Engineer: The site on this Streptomyces DUF3558 domain-containing protein mixes proline-rich loops, charges of both signs and a helix lined with glutamines. How does a nanobody cover the nonpolar parts while satisfying the polar groups between them?

The target sequence is: MRLGTIARGLAPVAAALVGLGALGACSGDLSGEDDPSVNPGSGTAGSAQPGRYSGLPEPCGAVGDDTLRELLPGGDPEVYAGEPMVTYDTGRRVGCSWHLGAETGTHQLSVDLQRVISYDPGVSDDDQAELDFEERADEAGVPVGGADGGSAPPSDDPFAPRPLDGIGDVAFIDDRLTSTNPGERRAVTLAFRNANVLVTVQYTVSTTVADEDLDSGSLQQRAQTVARQLAEGFDS

The starting nanobody is: QVQLQESGGGLVQPGGSLRLSCAASGDISNLFALGWYRQSPGKQRELVATIWSDGTTYHVYSVKGRFTISRENAKNAWYLQMNSLKPEDTGVYYCHAWFDRTGQSWGQGTQVTVSS

This is the structural model for those sequences.
Amino acid sequence: MRLGTIARGLAPVAAALVGLGALGACSGDLSGEDDPSVNPGSGTAGSAQPGRYSGLPEPCGAVGDDTLRELLPGGDPEVYAGEPMVTYDTGRRVGCSWHLGAETGTHQLSVDLQRVISYDPGVSDDDQAELDFEERADEAGVPVGGADGGSAPPSDDPFAPRPLDGIGDVAFIDDRLTSTNPGERRAVTLAFRNANVLVTVQYTVSTTVADEDLDSGSLQQRAQTVARQLAEGFDS
Amino acid sequence: QVQLQESGGGLVQPGGSLRLSCAASGDISNLFALGWYRQSPGKQRELVATIWSDGTTYHVYSVKGRFTISRENAKNAWYLQMNSLKPEDTGVYYCHAWFDRTGQSWGQGTQVTVSS
Repeated sequence: MRLGTIARGLAPVAAALVGLGALGACSGDLSGEDDPSVNPGSGTAGSAQPGRYSGLPEPCGAVGDDTLRELLPGGDPEVYAGEPMVTYDTGRRVGCSWHLGAETGTHQLSVDLQRVISYDPGVSDDDQAELDFEERADEAGVPVGGADGGSAPPSDDPFAPRPLDGIGDVAFIDDRLTSTNPGERRAVTLAFRNANVLVTVQYTVSTTVADEDLDSGSLQQRAQTVARQLAEGFDS
Repeated sequence: QVQLQESGGGLVQPGGSLRLSCAASGDISNLFALGWYRQSPGKQRELVATIWSDGTTYHVYSVKGRFTISRENAKNAWYLQMNSLKPEDTGVYYCHAWFDRTGQSWGQGTQVTVSS
């Protein structure tokens, strides 16, 4: 099940997947790292406070069988086992992908869970994850910052990525429909943060002919169902 | 080709309630989102609430807790339940739909007047 466990000596960039904004948030092996962003806002004991979660769940079993059958209809049983992500450190990042191919189109689901660790004594793991998620949302064009995730007005374009309530601590969703000639493709990306863990759900359905299976309401609901199951699974 | 028709506006006293309806005619199978907008006298049209086809909703801060957007799937109809109405809620209310692959459709508007 845990494939691709690789020595932790590999590049810390992979350990900081949210890493464009995580200056100095590298693996603990880089003790000489220059990090000017030291913050005095955490507990004053001189060490970073650990995050809420100390590990990650097994990702291929984290989505229920009935949910997988709804998202990937009509597959043989081996489809629903999923394919674990190859990762350097399963304590910091895990994922799973499922793929169902057919003559009329494809269904793909992937989940990606990253546990954030702060190496700044002034910033807890939870606080670092909050900063990393805000940067990811900002790159996606979603205003999820501030105390009230629902206080920012949505774009006048409802197709733009938007925040969601009720999934983890903070979430956003993006839904894109494109032409593939022949056929169409809808890709739903849902990202959320639950304390010190960043989660991405990607659900993509494509068709070789015009097909009603690409209904936005259905695909977004399915992605949200997966995300809620992942969020609930953290509370063991 | 989709036509939207609002109804349910009228005159109401402060603290009262109204329920606006938006009925659609035509094919709404590719509907992505529907919004309620309002235009107060002398002002630009502004968003009040949105409902996406997945059932999630958004309400602007000034109406949150007082107004509720909803959809009745069996009737191709959407509603704006407006409670605890205030004089500043006075205006013309429009429903507005966005569709995958195609454009948009606006309703004709319904007048809401909150006055003693």

Analyst: Every structure and effect on binding described here comes from computational prediction, not laboratory measurement. In the starting model, all three of the binder's variable loops, CDR1, CDR2 and CDR3, reach the target. Each mutant is compared with the parent sequence, meaning the best design up to that point.

Engineer: In the binder's CDR3, R101 lies against target L177 and forms a salt bridge with E184. Is the R101S mutant expected to keep, gain or lose binding?

Analyst: Likely to lose binding, by a wide margin. No reliable bound arrangement emerges, so there are no new contacts to read. Serine is short and neutral, and presumably replaces neither the charge pairing nor the packing.

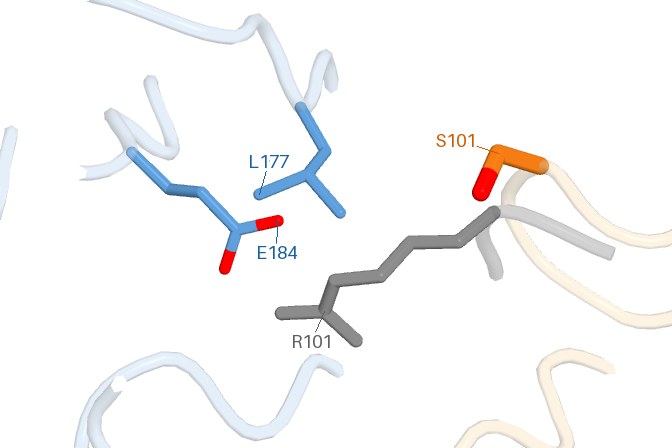
R101S is shown with the old side chain in gray, the new one in orange and target L177 and E184 in blue. These views use one predicted model apiece and draw its polar contacts as dashes; the text goes by what most predictions agree on, which may be fewer bonds.

Engineer: Binder S53, in CDR2, hydrogen-bonds to target S216 and the G217 backbone. Binder D100, in CDR3, touches target L177 and pairs with R186. Is predicted binding lower or higher after S53N with D100N?

Analyst: Neither; essentially the same, so the parent sequence stays. N53 only grazes target G217, while N100 hydrogen-bonds to target D215 and the G217 backbone. Binder R101 gains contact with D215, and binder T56 loses its hydrogen bond to target R162. The gains may offset the losses.

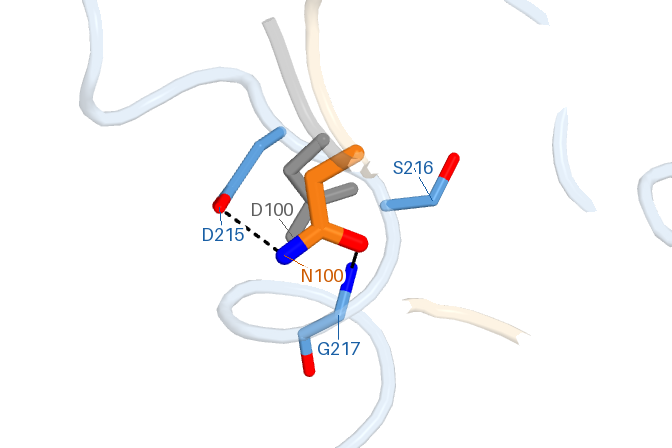
D100N is shown with target D215, S216 and G217.

Engineer: Besides that bond to R162, T56 in CDR2 rests on target L164. If T56V is combined with D100Y, replacing the partner of target R186, does the modelled binder become less sticky?

Analyst: Yes, much less sticky, with no dependable placement on the target. Valine lacks the hydrogen-bonding hydroxyl, and tyrosine trades a charge for bulk. Either substitution, or both, could be responsible.

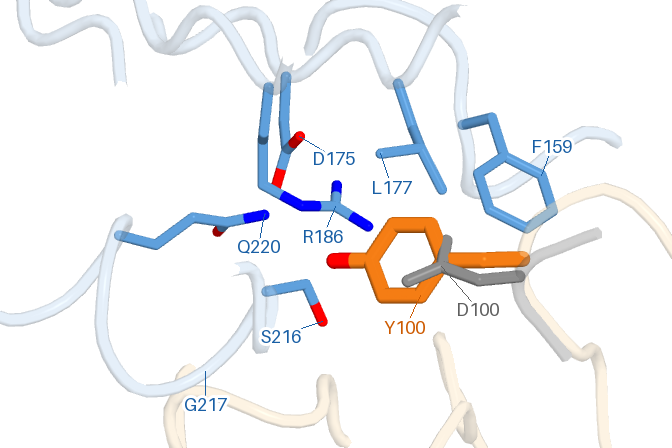
D100Y is shown among target residues including F159, D175, L177 and R186.

Engineer: Binder W52, in CDR2, lies against target P158 and R162 and hydrogen-bonds to the P158 backbone. Is W52D predicted to be a worse binder than the parent sequence?

Analyst: Yes, far worse, and the prediction settles on no clear complex. An acid near arginine might seem attractive, but aspartate has neither tryptophan's broad ring nor its hydrogen-bond donor, which probably matter more here.

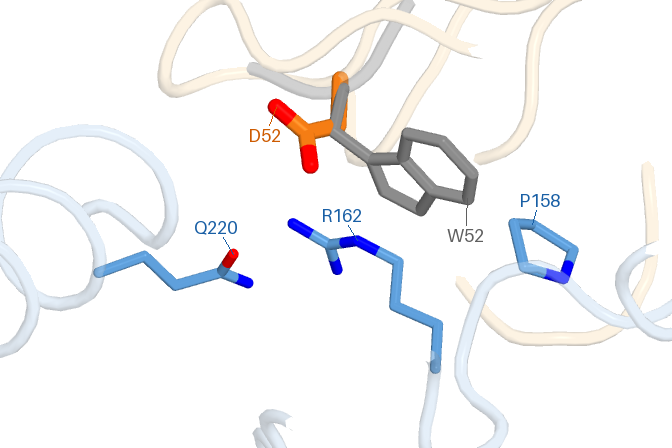
W52D is shown with target P158, R162 and Q220.

Engineer: Back at binder R101, beside target L177 and E184, should R101V keep, gain or lose binding?

Analyst: Likely to lose it heavily, without a trustworthy bound position. Valine is nonpolar, yet it fails as serine does. That suggests the position needs arginine's reach, its charge or both.

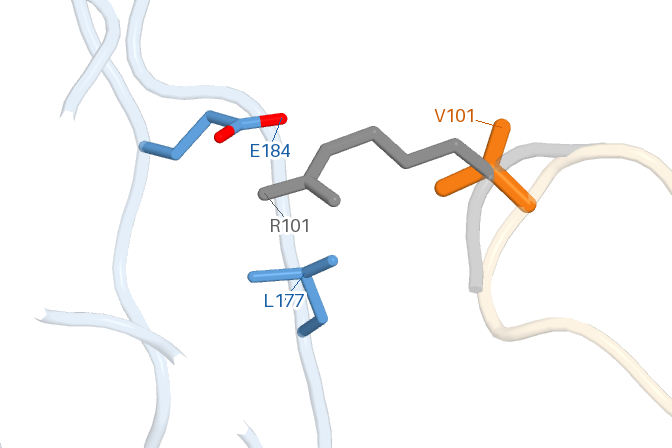
R101V is shown with target L177 and E184.

Engineer: Binder N30, in CDR1, makes no lasting contact with the target. Is computed binding lower or higher after N30S?

Analyst: Higher, and N30S joins the parent sequence. S30 has no consistent target partner either, so the contacts don't explain the gain. An effect on the loop's shape is possible, but only a guess.

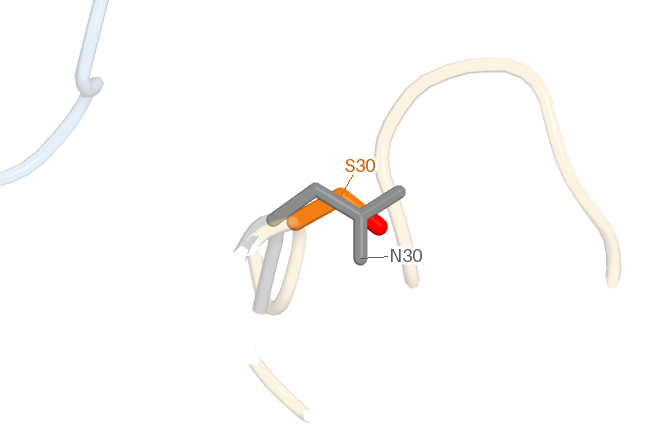
N30S is shown with no target residue near enough to draw.

Engineer: Binder W98, in CDR3, sits against target P158 and F159. With W98I, is the binder expected to become less sticky?

Analyst: Yes, far less. I98 still touches both residues, but the binder shifts. Its S53 loses the hydrogen bonds to target S216 and G217, its F32 trades target D175 for Q220, its D54 leans on target Q224, and its D100 nears the similarly charged target D215. The smaller, branched side chain may support the interface less well than a flat ring, even with the same neighbours.

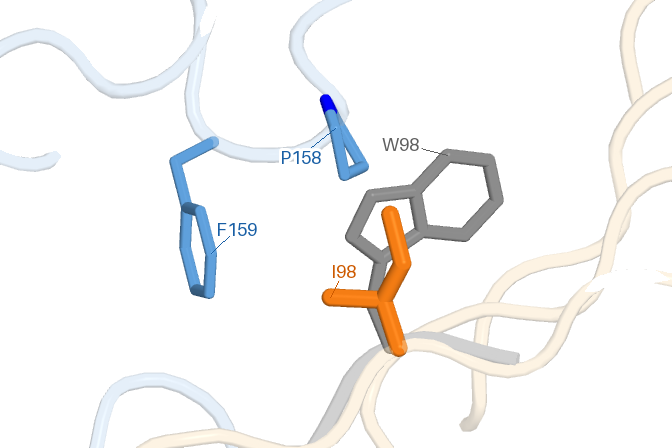
W98I is shown with target P158 and F159.

Engineer: Binder Y58, in CDR2, now lies on target A152 and P153, while binder D100 still meets target L177 and R186. Does Y58D with D100Y make a worse binder in the model?

Analyst: Yes, much worse, with no convincing way to dock. Aspartate seems a poor match for a nonpolar patch, and the salt bridge at 100 is removed. Both mutants containing D100Y fare badly, which makes it suspect, though neither isolates it.

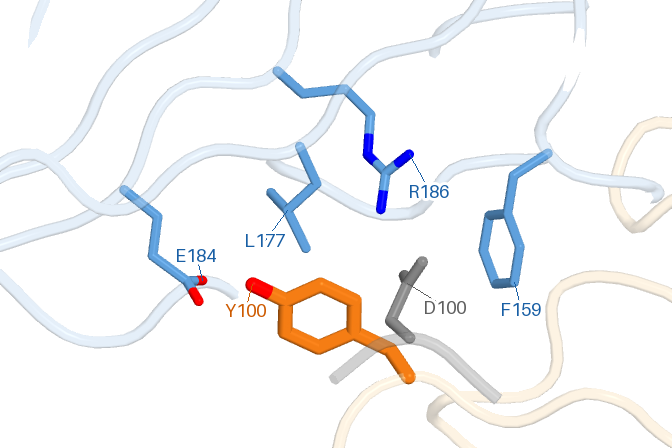
D100Y is shown with target F159, L177, E184 and R186.

Engineer: W52E puts a longer acid in place of the binder's ring against target P158 and R162. Is it expected to keep, gain or lose binding?

Analyst: Likely to lose a great deal, and its placement is uncertain. Extra length does not rescue an acid here, which supports the inference that the ring and its backbone hydrogen bond are valuable.

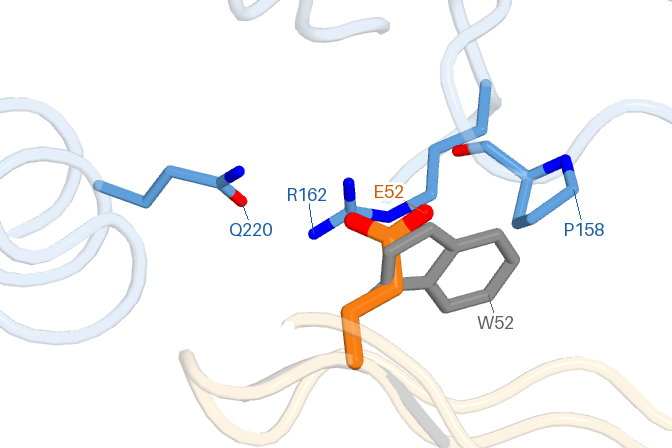
W52E is shown with target P158, R162 and Q220.

Engineer: Binder F99, in CDR3, only brushes target F159. Is predicted binding lower or higher after F99L?

Analyst: Much lower, with no well-defined complex. So slight a contact doesn't explain the loss. F99 may brace CDR3 and position its neighbours in a way leucine cannot.

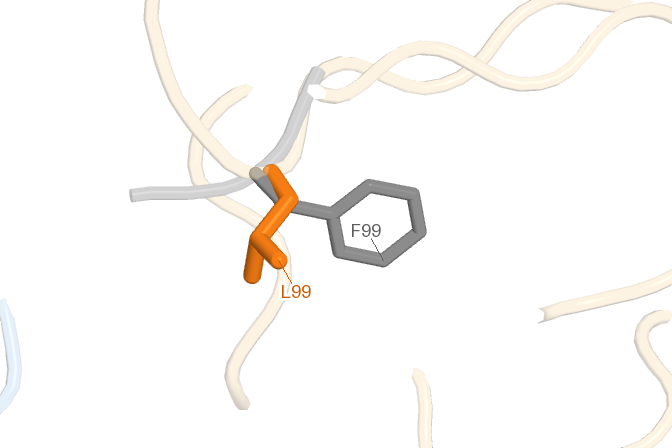
F99L is shown with no target residue close enough to include.

Engineer: Binder A33, in CDR1, touches target P158, and binder Y58 covers target A152 and P153. With A33L and Y58E, does the modelled binder become less sticky?

Analyst: Yes, far less sticky, and it finds no reliable seat. Leucine may crowd P158, or glutamate may sit badly on the nonpolar patch. Their effects cannot be separated.

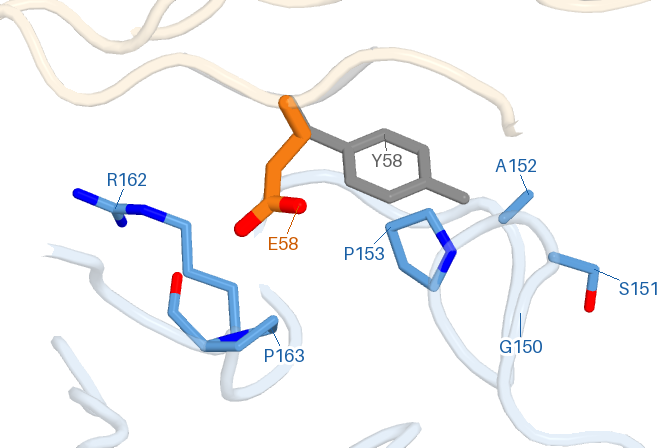
Y58E is shown with target residues including A152, P153, R162 and P163.

Engineer: Binder D54, in CDR2, forms a salt bridge with target R162, touches G217 and Q220, and hydrogen-bonds to Q224 and, through its own backbone, Q221. Binder F99 skims target F159. Is D54P with F99Y expected to bind worse than the parent sequence?

Analyst: Yes, far worse, with no bound geometry to trust. Proline removes the charge and the backbone NH while constraining the loop. That is a plausible cause, but the added hydroxyl at 99 could also contribute.

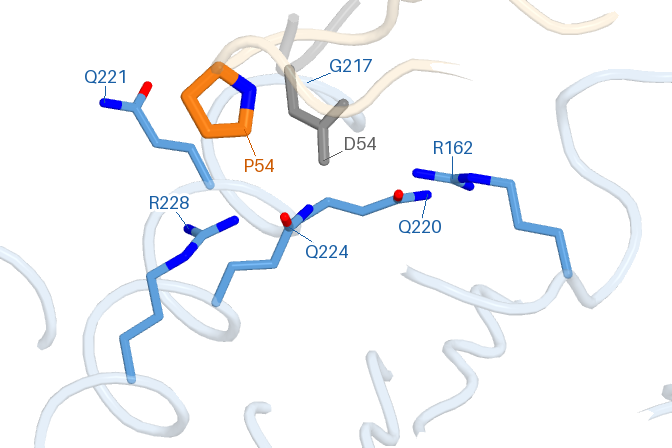
D54P is shown with target residues including R162, Q220, Q221 and Q224.

Engineer: S53Y replaces the binder serine that hydrogen-bonds to target S216 and G217. Should this mutant keep, gain or lose binding?

Analyst: Likely to keep it, and the parent sequence is unchanged. Y53 lies along target G217, Q220 and Q221 and hydrogen-bonds to R162, Q220 and Q224. The binder shifts: its F32 leaves target D175 and takes over G217 and Q220 from its D54, while its D100 approaches target D215. The new interactions may merely repay those given up.

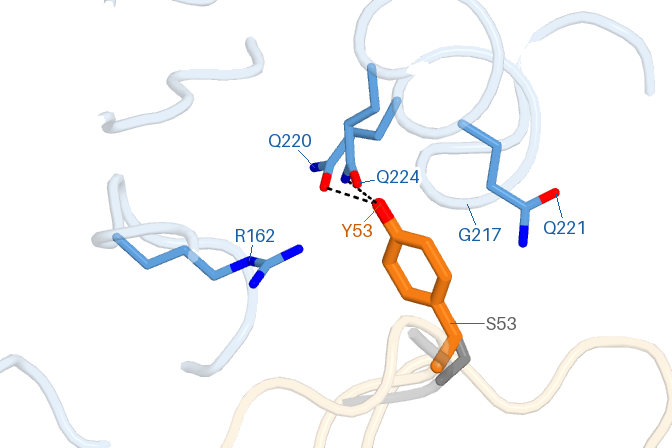
S53Y is shown with target R162, G217, Q220, Q221 and Q224.

Engineer: Starting from the same serine and its bonds to target S216 and G217, is computed binding lower or higher after S53F?

Analyst: Higher, so S53F is carried forward with N30S. F53 covers target G217, Q220 and Q221, with the same surrounding contact changes as tyrosine. Glycine leaves room for a ring against the helix. Tyrosine's hydroxyl may cost more to strip of water than its hydrogen bonds return, a price phenylalanine avoids.

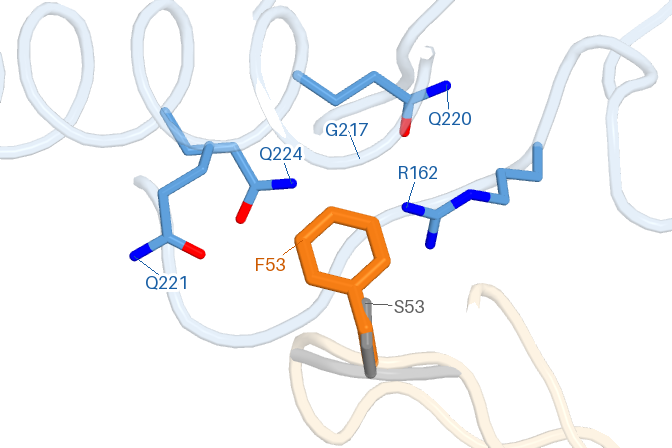
S53F is shown with target R162, G217, Q220, Q221 and Q224.

Engineer: In this parent sequence, binder T56 only grazes the target stretch from R162 to D165, and binder Y58 rests on target P153 and P154. With T56N and Y58S, is the binder predicted to become less sticky?

Analyst: No, stickier, and both substitutions are kept. N56 presses against target L164 and hydrogen-bonds to the D165 backbone. S58 hardly reaches target P154, but V60 in the binder's framework now meets that proline. Asparagine's longer reach may secure the loop while the smaller serine lets V60 approach, though neither substitution can be credited alone.

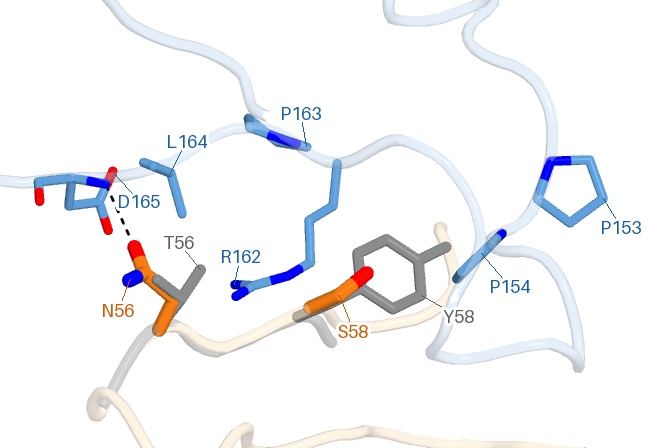
T56N and Y58S are shown with target P153, P154 and R162 through D165.

Engineer: Which design is best overall?

Analyst: The one carrying N30S, S53F, T56N and Y58S. It is predicted to bind far better than the starting nanobody, and its interface is modelled with confidence.

Its sequence is: QVQLQESGGGLVQPGGSLRLSCAASGDISSLFALGWYRQSPGKQRELVATIWFDGNTSHVYSVKGRFTISRENAKNAWYLQMNSLKPEDTGVYYCHAWFDRTGQSWGQGTQVTVSS

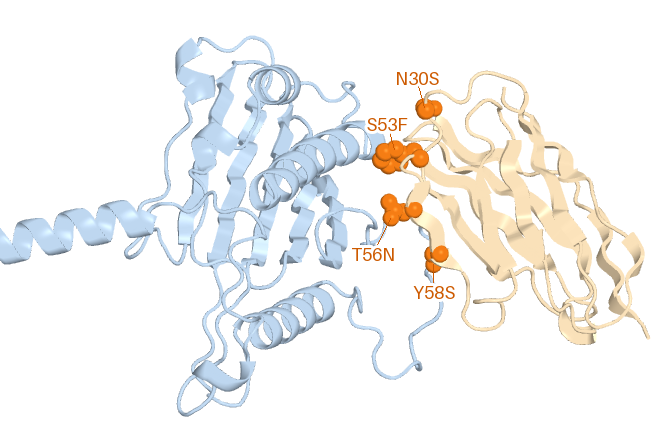
The whole final complex is shown with the target in pale blue, the binder in pale orange and the side chains that differ from the start as orange spheres.

Engineer: What does this target want from a binder?

Analyst: The predictions favor aromatic cover around target P158, supplied by binder F32, W52 and W98 beside the small A33. They also favor phenylalanine at binder 53, over serine or tyrosine, against the target helix. Around that core, binder D54 pairs with target R162, and binder R101 with target E184 and D213. Asparagine at 56 and serine at 58 are favored as a pair, and serine at 30 and phenylalanine at 99 are preferred despite little or no target contact.

The predictions argue against acids at binder 52, short neutral residues at 101, and isoleucine at 98 or leucine at 99. Leucine at 33, proline at 54, valine at 56, acids at 58 and tyrosine at 99 or 100 appear only in unfavorable pairs, so those warnings are less certain. Perfect charge matching does not seem essential: in the best design, binder D100 sits near the acidic target D215 while hydrogen-bonding to the backbone of S216 and G217.